A methionine on a helix of the target lay at the heart of this binding site, with a second methionine one turn away and a pair of arginines close by. The target was a phage integrase from Rhodobacterales, possibly a single domain of it, and the binder was a helical minibinder of 75 residues.

Target sequence: MPKVKARPKHHKAMDWRCVPAFYADLKARNAMAAKALMFTCLTGSRTGEVLGLRWEEIDLEAGLWTCPAIRMKTGDDHRVPLTDEMVAIIEPLRAMQSEFVFEGQKRNKPLSNMSMLMLLRRMQVEGVTVHGFRSTFRDWASAPHLVRSKHGARISGIRMWQRHLTTMAS

Starting binder: GLRELKRELRELLTEEEFERFLRMAEEERERIAENLRGEGPFDAEEFMEVALEYYIELVRRDPEAFRRKLRRVRR

Folding the sequences together gives this model.
Amino acid sequence: MPKVKARPKHHKAMDWRCVPAFYADLKARNAMAAKALMFTCLTGSRTGEVLGLRWEEIDLEAGLWTCPAIRMKTGDDHRVPLTDEMVAIIEPLRAMQSEFVFEGQKRNKPLSNMSMLMLLRRMQVEGVTVHGFRSTFRDWASAPHLVRSKHGARISGIRMWQRHLTTMAS
Amino acid sequence: GLRELKRELRELLTEEEFERFLRMAEEERERIAENLRGEGPFDAEEFMEVALEYYIELVRRDPEAFRRKLRRVRR
Repeated sequence: MPKVKARPKHHKAMDWRCVPAFYADLKARNAMAAKALMFTCLTGSRTGEVLGLRWEEIDLEAGLWTCPAIRMKTGDDHRVPLTDEMVAIIEPLRAMQSEFVFEGQKRNKPLSNMSMLMLLRRMQVEGVTVHGFRSTFRDWASAPHLVRSKHGARISGIRMWQRHLTTMAS
Repeated sequence: GLRELKRELRELLTEEEFERFLRMAEEERERIAENLRGEGPFDAEEFMEVALEYYIELVRRDPEAFRRKLRRVRR
């Protein structure tokens, strides 16, 4: 089968060195889309994984988010440790008593992907998609000047990444 | 620009599918305005550019997911 090769526009990823200032801007906002984008930045997760995040996938006592295999493109469960920064974003949202962590305009409906994209447009983040933040995290994790264990010890790597986001902001 | 994005999506769809896309986008714009009320006003052209970019990518990546969204817009 001939494949569609010509993507004249690639998904742009934000330079990981620019993410701390972007993240600080997100923290100053109150929109649900900003909270979902913060979570996306912190985890490097795919858009669908974050927007579809359900409270049943979150174990606050164990400090773990398990995205079940059926929601993963890979078909395997994906486990993400819940850092203090991640918990600070989502724990207050429990009071909404929604099925979804990031509830949209309608009760028990998820936030739309378009809400996140419109916020990026408003913040004047051009040429970058929400999908691109997964690439941003991978670029950072692959940088030769960073120390990482084989398989990028997930807790260590996520904590180092999030420290970069929260301590390098201008 | 907007005209080029519309042309690109139109080439991927039937005429009926494109007309349904336009109706879907209008409904979504209203919901977005409410979801982002605190972020100030968004104009229709700004929204349409974002929507076209997103849906062109969706059609190429997962055409069945796109078509499922369109079927719900029928009138």

Every structure and outcome here came from comparing computer predictions, and none was measured.

That central methionine was the target's Met118. The binder's second and third helices covered it and nearby Met114 with hydrophobic side chains, while binder Glu49 and Glu53 formed salt bridges with target Arg121. From here on, residues numbered above 100 belong to the target, and the others to the binder unless stated. Each candidate was compared with its parent, the best design up to that point.

## Candidate 1

Glu34Ser and Ala51Trp together were computed to be unfavorable, and the parent stayed. Glu34 had rested against Gln105, while Ala51, on the third helix, had only grazed Met114. The candidate could not be placed reliably, so its contacts were unknown. Tryptophan may have been too bulky beside Met114, but the shorter side chain at 34 could also have mattered.

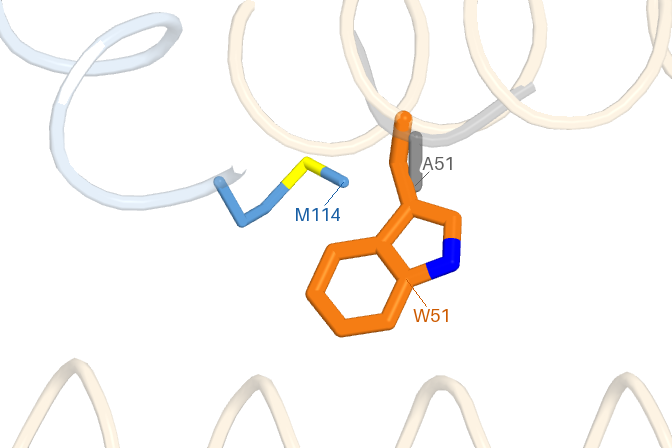
Ala51Trp is overlaid on the parent's pose near Met114, with the old side chain gray, the new one orange and the target blue. These views use one predicted model apiece and draw its polar contacts as dashes; a bond that most other predictions lack is treated as absent in the text.

## Candidate 2

With Arg3Glu, Ile32Ala, Ala33Leu and Asn35Glu, predicted affinity decreased. Arg3 and Ala33 had made no lasting contact with the target. Ile32 had touched Met114, Ser115 and Met118, and Asn35 had hydrogen-bonded to Ser115 and the Gln105 backbone. No dependable pose emerged, and the loss could not be assigned to any one change.

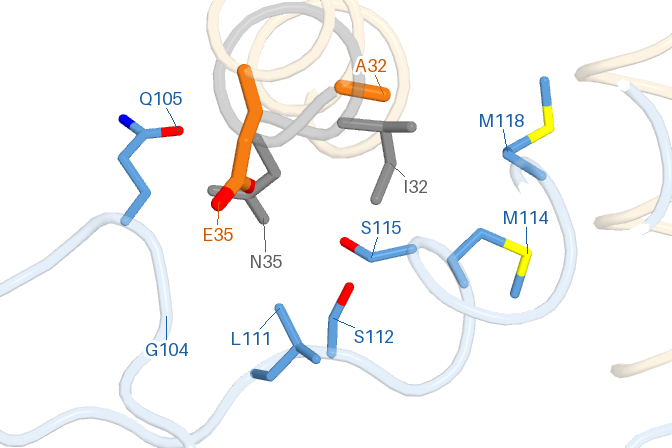
Asn35Glu and Ile32Ala are overlaid on the parent's pose near target Gln105, Met114, Ser115 and Met118.

## Candidate 3

Ile32Ala alone was computed to be favorable, and this became the parent. Alanine only brushed Met114 and Ser115, where isoleucine had packed against them and Met118. Elsewhere, Arg31 gained contact with Ser112 and a hydrogen bond to the Pro110 backbone, and the Gly40 backbone bonded to Arg122, although Glu39 lost touch with Leu119. The smaller side chain probably let the second helix settle differently, to its neighbors' benefit.

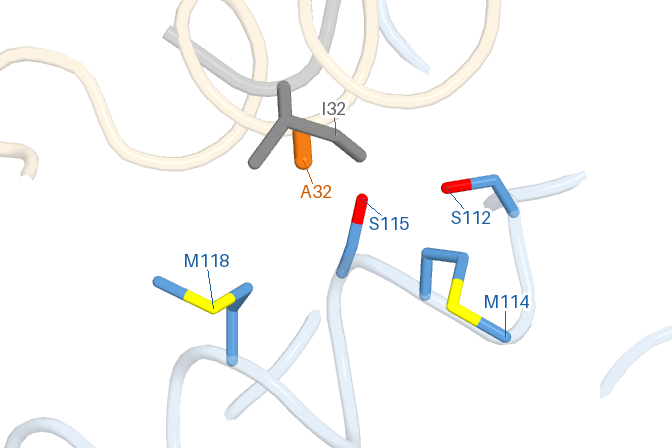
Ile32Ala is shown with target Ser112, Met114, Ser115 and Met118.

## Candidate 4

Leu36Phe came with Phe42Asp, and predicted affinity decreased sharply. Leu36 had lain against Met118 and Leu119, and Phe42 had reached Met118 from the binder's loop. The new arrangement was too uncertain to read. A rigid ring at 36 may have crowded this patch, or a charge at 42 may have spoiled its hydrophobic cover.

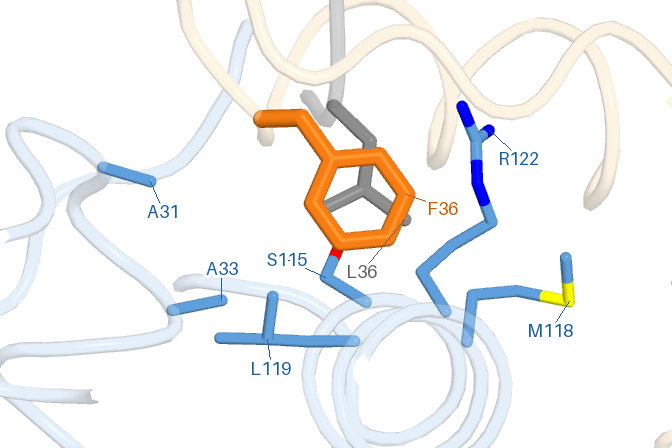
Leu36Phe is shown among target residues including Ser115, Met118, Leu119 and Arg122.

## Candidate 5

The pair Asn35Glu and Pro41Glu was computed to be strongly unfavorable. Asn35 had nestled against Leu111 while bonding to Gln105 and Ser115, and the Pro41 backbone had bonded to Arg122. No trustworthy pose showed what replaced these contacts. Glutamate added length and charge at 35, and removing proline may have loosened the loop; either could have contributed.

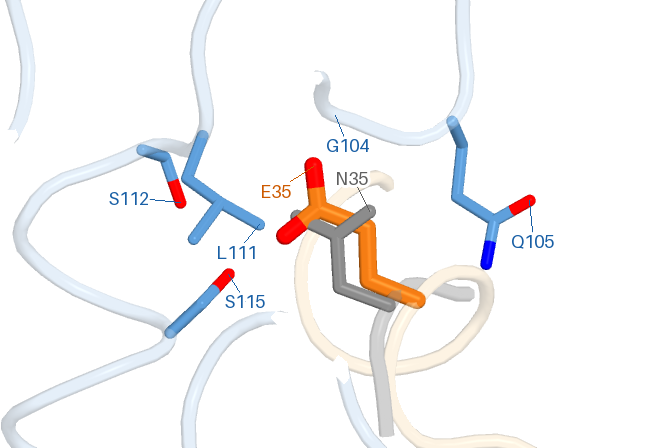
Asn35Glu is superimposed on the parent's pose beside target Gln105, Leu111, Ser112 and Ser115.

## Candidate 6

With Asn35Asp and Leu36Met, predicted affinity increased, and both changes were carried forward. Asp35 kept the bond to the Gln105 backbone and exchanged Ser115 for the side chain and backbone of Ser112. A carboxylate is well suited to accepting hydrogen bonds from such hydroxyl and amide groups. The flexible Met36 stayed on Met118 and reached Ser115 and Arg122 in place of Leu119. Their separate contributions were not resolved.

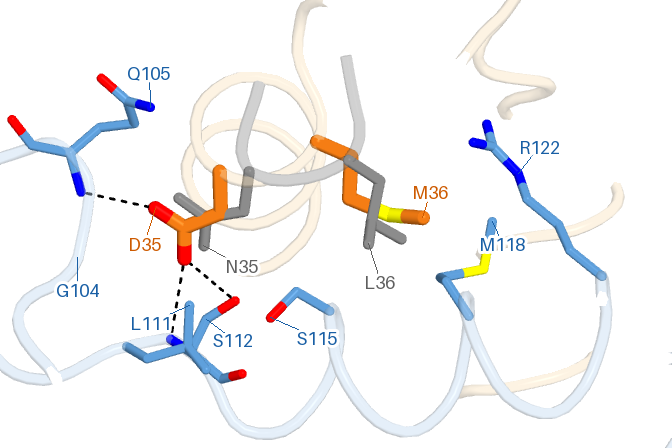
Asn35Asp and Leu36Met are shown with target Gln105, Ser112, Ser115, Met118 and Arg122.

## Candidate 7

Glu57Trp and Arg60Lys, both on the third helix, were computed to be highly unfavorable. Glu57 had skimmed the target's His11, and Arg60 had lacked a stable partner on the target. The candidate had no convincing placement, and these sparse contacts did not explain so large a loss.

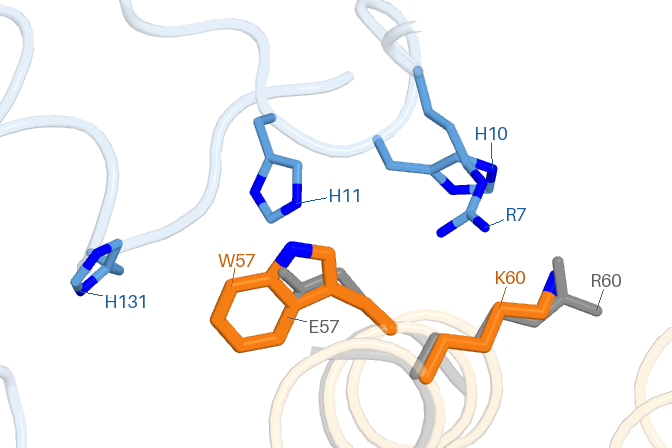
Glu57Trp and Arg60Lys are overlaid on the parent's pose with target Arg7, His10, His11 and His131.

## Candidate 8

When Arg31Tyr was combined with Asp35Asn, predicted affinity decreased. Tyr31 kept arginine's contacts with Pro110 and Ser112, spread over Gly104, Gln105, Lys106 and Lys109, and bonded to the Gln105 backbone. Asn35, however, lacked aspartate's hydrogen bonds to Ser112. Those bonds may have been worth more than the tyrosine's wider footprint, though neither change was tested alone.

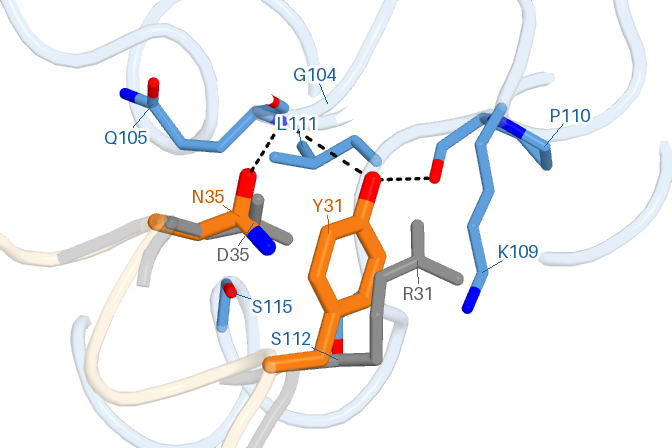
Arg31Tyr and Asp35Asn are shown with target Gln105, Lys109, Pro110 and Ser112.

## Candidate 9

Asp35Glu by itself was computed to be strongly unfavorable. Aspartate had bonded to Gln105 and Ser112, whereas the glutamate version could not be positioned with confidence. Since the charge was unchanged, the extra methylene group seemed hard to accommodate in this particular parent.

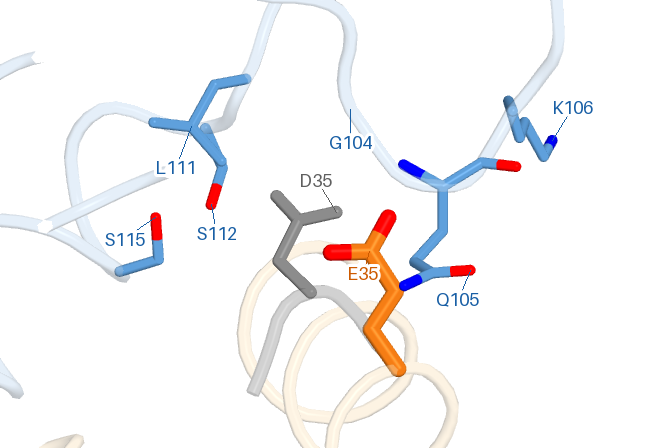
Asp35Glu is laid over the parent's pose near target Gln105, Leu111, Ser112 and Ser115.

## Candidate 10

With Glu39Phe, predicted affinity decreased steeply. Glu39 had touched the target's Ala31 and bonded through its backbone to Arg122. Phenylalanine kept both interactions and added packing against target Arg29 and Leu119, so the contacts alone did not account for the drop. An acid plausibly suited a position flanked by target arginines better than an uncharged ring did.

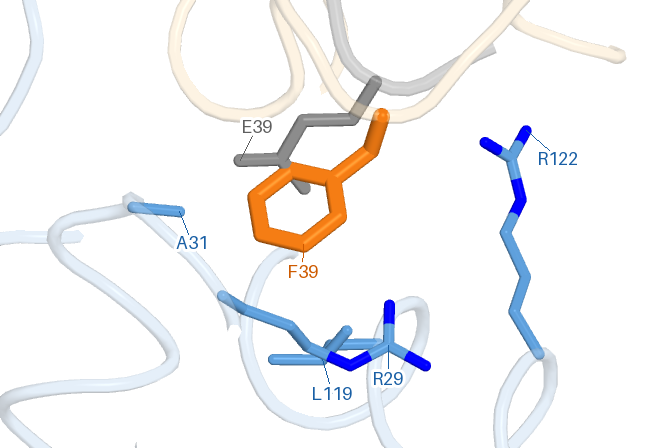
Glu39Phe is shown with target Arg29, Ala31, Leu119 and Arg122.

## Candidate 11

Asp35Glu together with Asp43Thr was computed to be favorable, giving a new parent. Glu35 retained aspartate's hydrogen bonds, added one to Ser115, and packed against Gly104 and Gln105 as well as Leu111. In the loop, Asp43 had grazed Met118, while Thr43 made no persistent contact. Glu46 left Met118 and Arg121, and a close approach of like charges, binder Arg61 and target Lys73, disappeared.

Candidate 9 had put the same glutamate into the same parent, so Asp43Thr made the difference between them. Its own contacts did not show why, although an effect on the loop's shape was conceivable. The value of one change could evidently depend on another some distance along the chain.

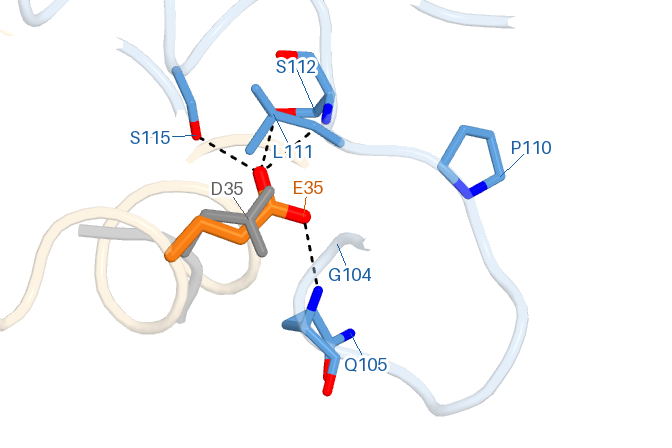
Asp35Glu is shown with target Gly104, Gln105, Leu111, Ser112 and Ser115.

## Candidate 12

After Pro41Asp, predicted affinity decreased greatly. Proline's backbone had bonded to Arg122, and the replacement gave no reliable pose. Aspartate also has a backbone carbonyl, so proline's likely contribution was to hold the loop in shape. That reading also fitted candidate 5, which had placed another acid here.

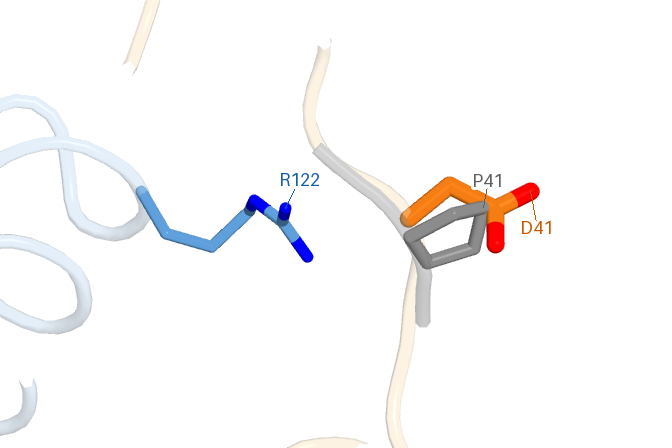
Pro41Asp is superimposed on the parent's pose beside target Arg122.

## Candidate 13

Arg31His and Ala32Val left predicted affinity essentially unchanged, and the parent was retained. His31 gave up arginine's contacts with Pro110 and Ser112 and merely brushed Gln105. Val32 packed against Met114, Ser115 and Met118, where alanine had hardly reached Ser115. Val50 gained contact with Met114 as Glu28 lost it, and Glu35 lost its bond to the Ser112 side chain. Gains and losses may have cancelled.

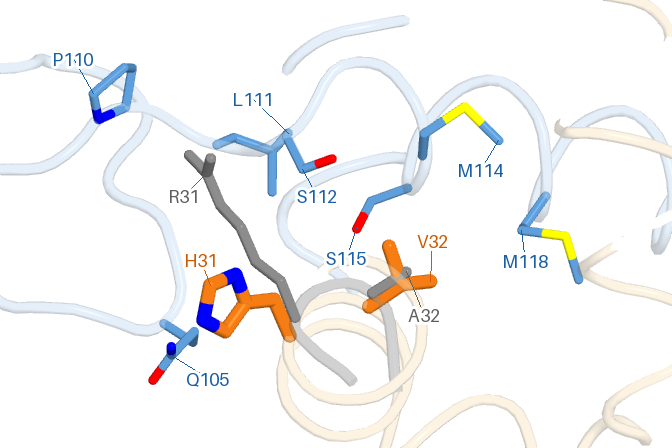
Ala32Val and Arg31His are shown with target Gln105, Pro110, Ser112, Met114, Ser115 and Met118.

## Candidate 14

The set Met36Leu, Gly38Pro, Ala44Asn and Glu53Gln was computed to be favorable, and all four passed into the parent. Leu36 held methionine's contacts with Ser115 and Met118, but not with Leu119. Pro38 met the target's Ala31, which glycine had not engaged, while Glu39 let go of it. Positions 44 and 53 had no steady contact in either design. Proline's packing and stiffness may have helped, but the gain belonged to the set.

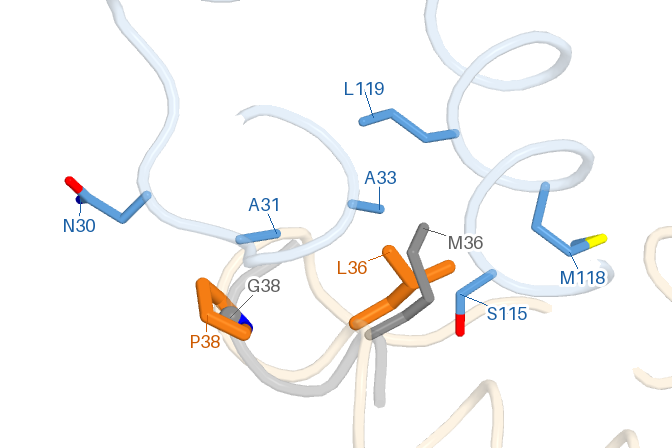
Met36Leu and Gly38Pro are shown with target Ala31, Ser115, Met118 and Leu119.

## Candidate 15

With Glu28Lys, Ala32Thr, Leu36Gln and Phe42Asp, predicted affinity decreased by a wide margin. Glu28 and Ala32 had leaned on Met114, and Leu36 and Phe42 on Met118. The candidate's position on the target was uncertain. More polar groups around these methionines were a plausible cause, and Phe42Asp had also appeared in candidate 4, though never alone.

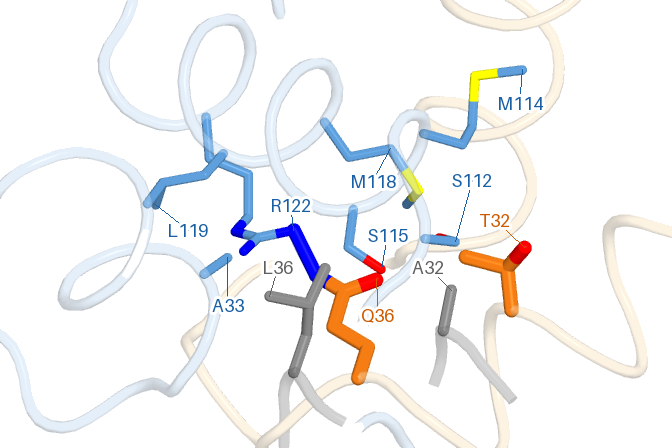
Leu36Gln and Ala32Thr are overlaid on the parent's pose near target Met114, Ser115, Met118 and Leu119.

## Candidate 16

Glu35Ser was computed to be very unfavorable. Serine still bonded to Ser115 but lost glutamate's contacts with Gly104, Gln105, Leu111 and Ser112. Arg31 also came away from Pro110 and Ser112, and Leu36 shifted from Ser115 to Leu119. Serine was probably too short to hold the target's loop.

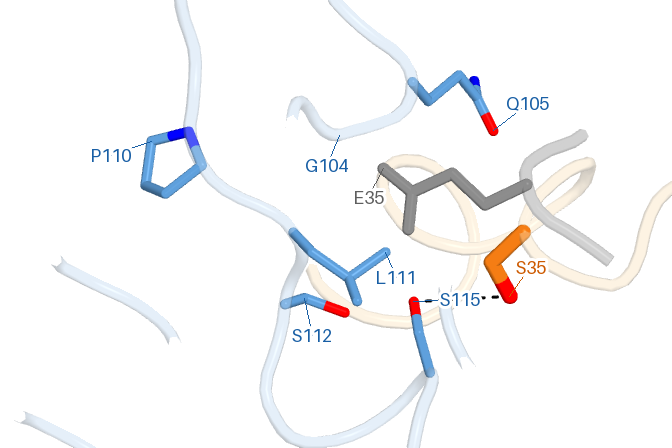
Glu35Ser is shown with target Gly104, Gln105, Pro110, Leu111, Ser112 and Ser115.

## The resulting design

Candidate 14 was the best overall, with a predicted affinity far above that of the start. It differed from the start by Ile32Ala, Asn35Glu, Gly38Pro, Asp43Thr, Ala44Asn and Glu53Gln, position 36 having returned to leucine.

Final binder: GLRELKRELRELLTEEEFERFLRMAEEERERAAEELRPEGPFTNEEFMEVALQYYIELVRRDPEAFRRKLRRVRR

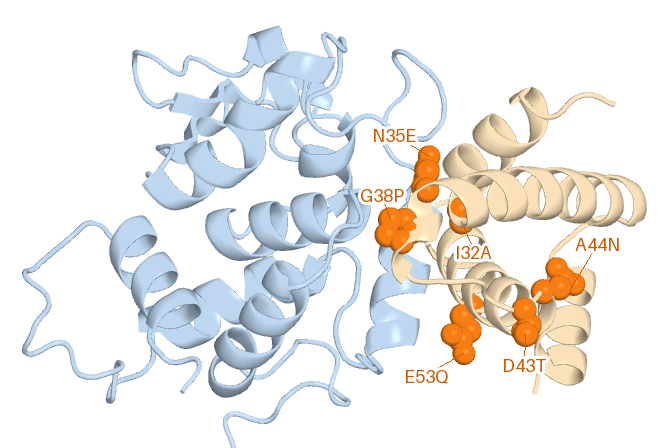
The whole final complex is shown with the target pale blue, the binder pale orange and the side chains that differ from the start as orange spheres.

So what did this target want from a binder? The predictions favored a hydrophobic cover over Met114, Leu117 and Met118, supplied by Leu36, Phe42, Phe47, Val50, Tyr54 and Tyr55. Leucine or methionine served at 36. At 32, alanine was preferred to isoleucine, and valine was tolerated alongside His31.

Against the target's loop, they favored an acid at 35 that could bond to Gln105 and Ser112: aspartate, or glutamate when Thr43 accompanied it. Arg31 supported this region through the Pro110 backbone. Among the target's arginines, the best model paired Glu39 with target Arg29 and Glu49 with Arg121, and offered the backbones of Glu39 and Pro41 to Arg122.

The clearest things to avoid, according to the predictions, were serine at 35, phenylalanine at 39 and aspartate in place of Pro41. Phenylalanine or glutamine at 36, aspartate at 42 and tryptophan at 51 or 57 also looked risky, although each was seen only in combination with other changes.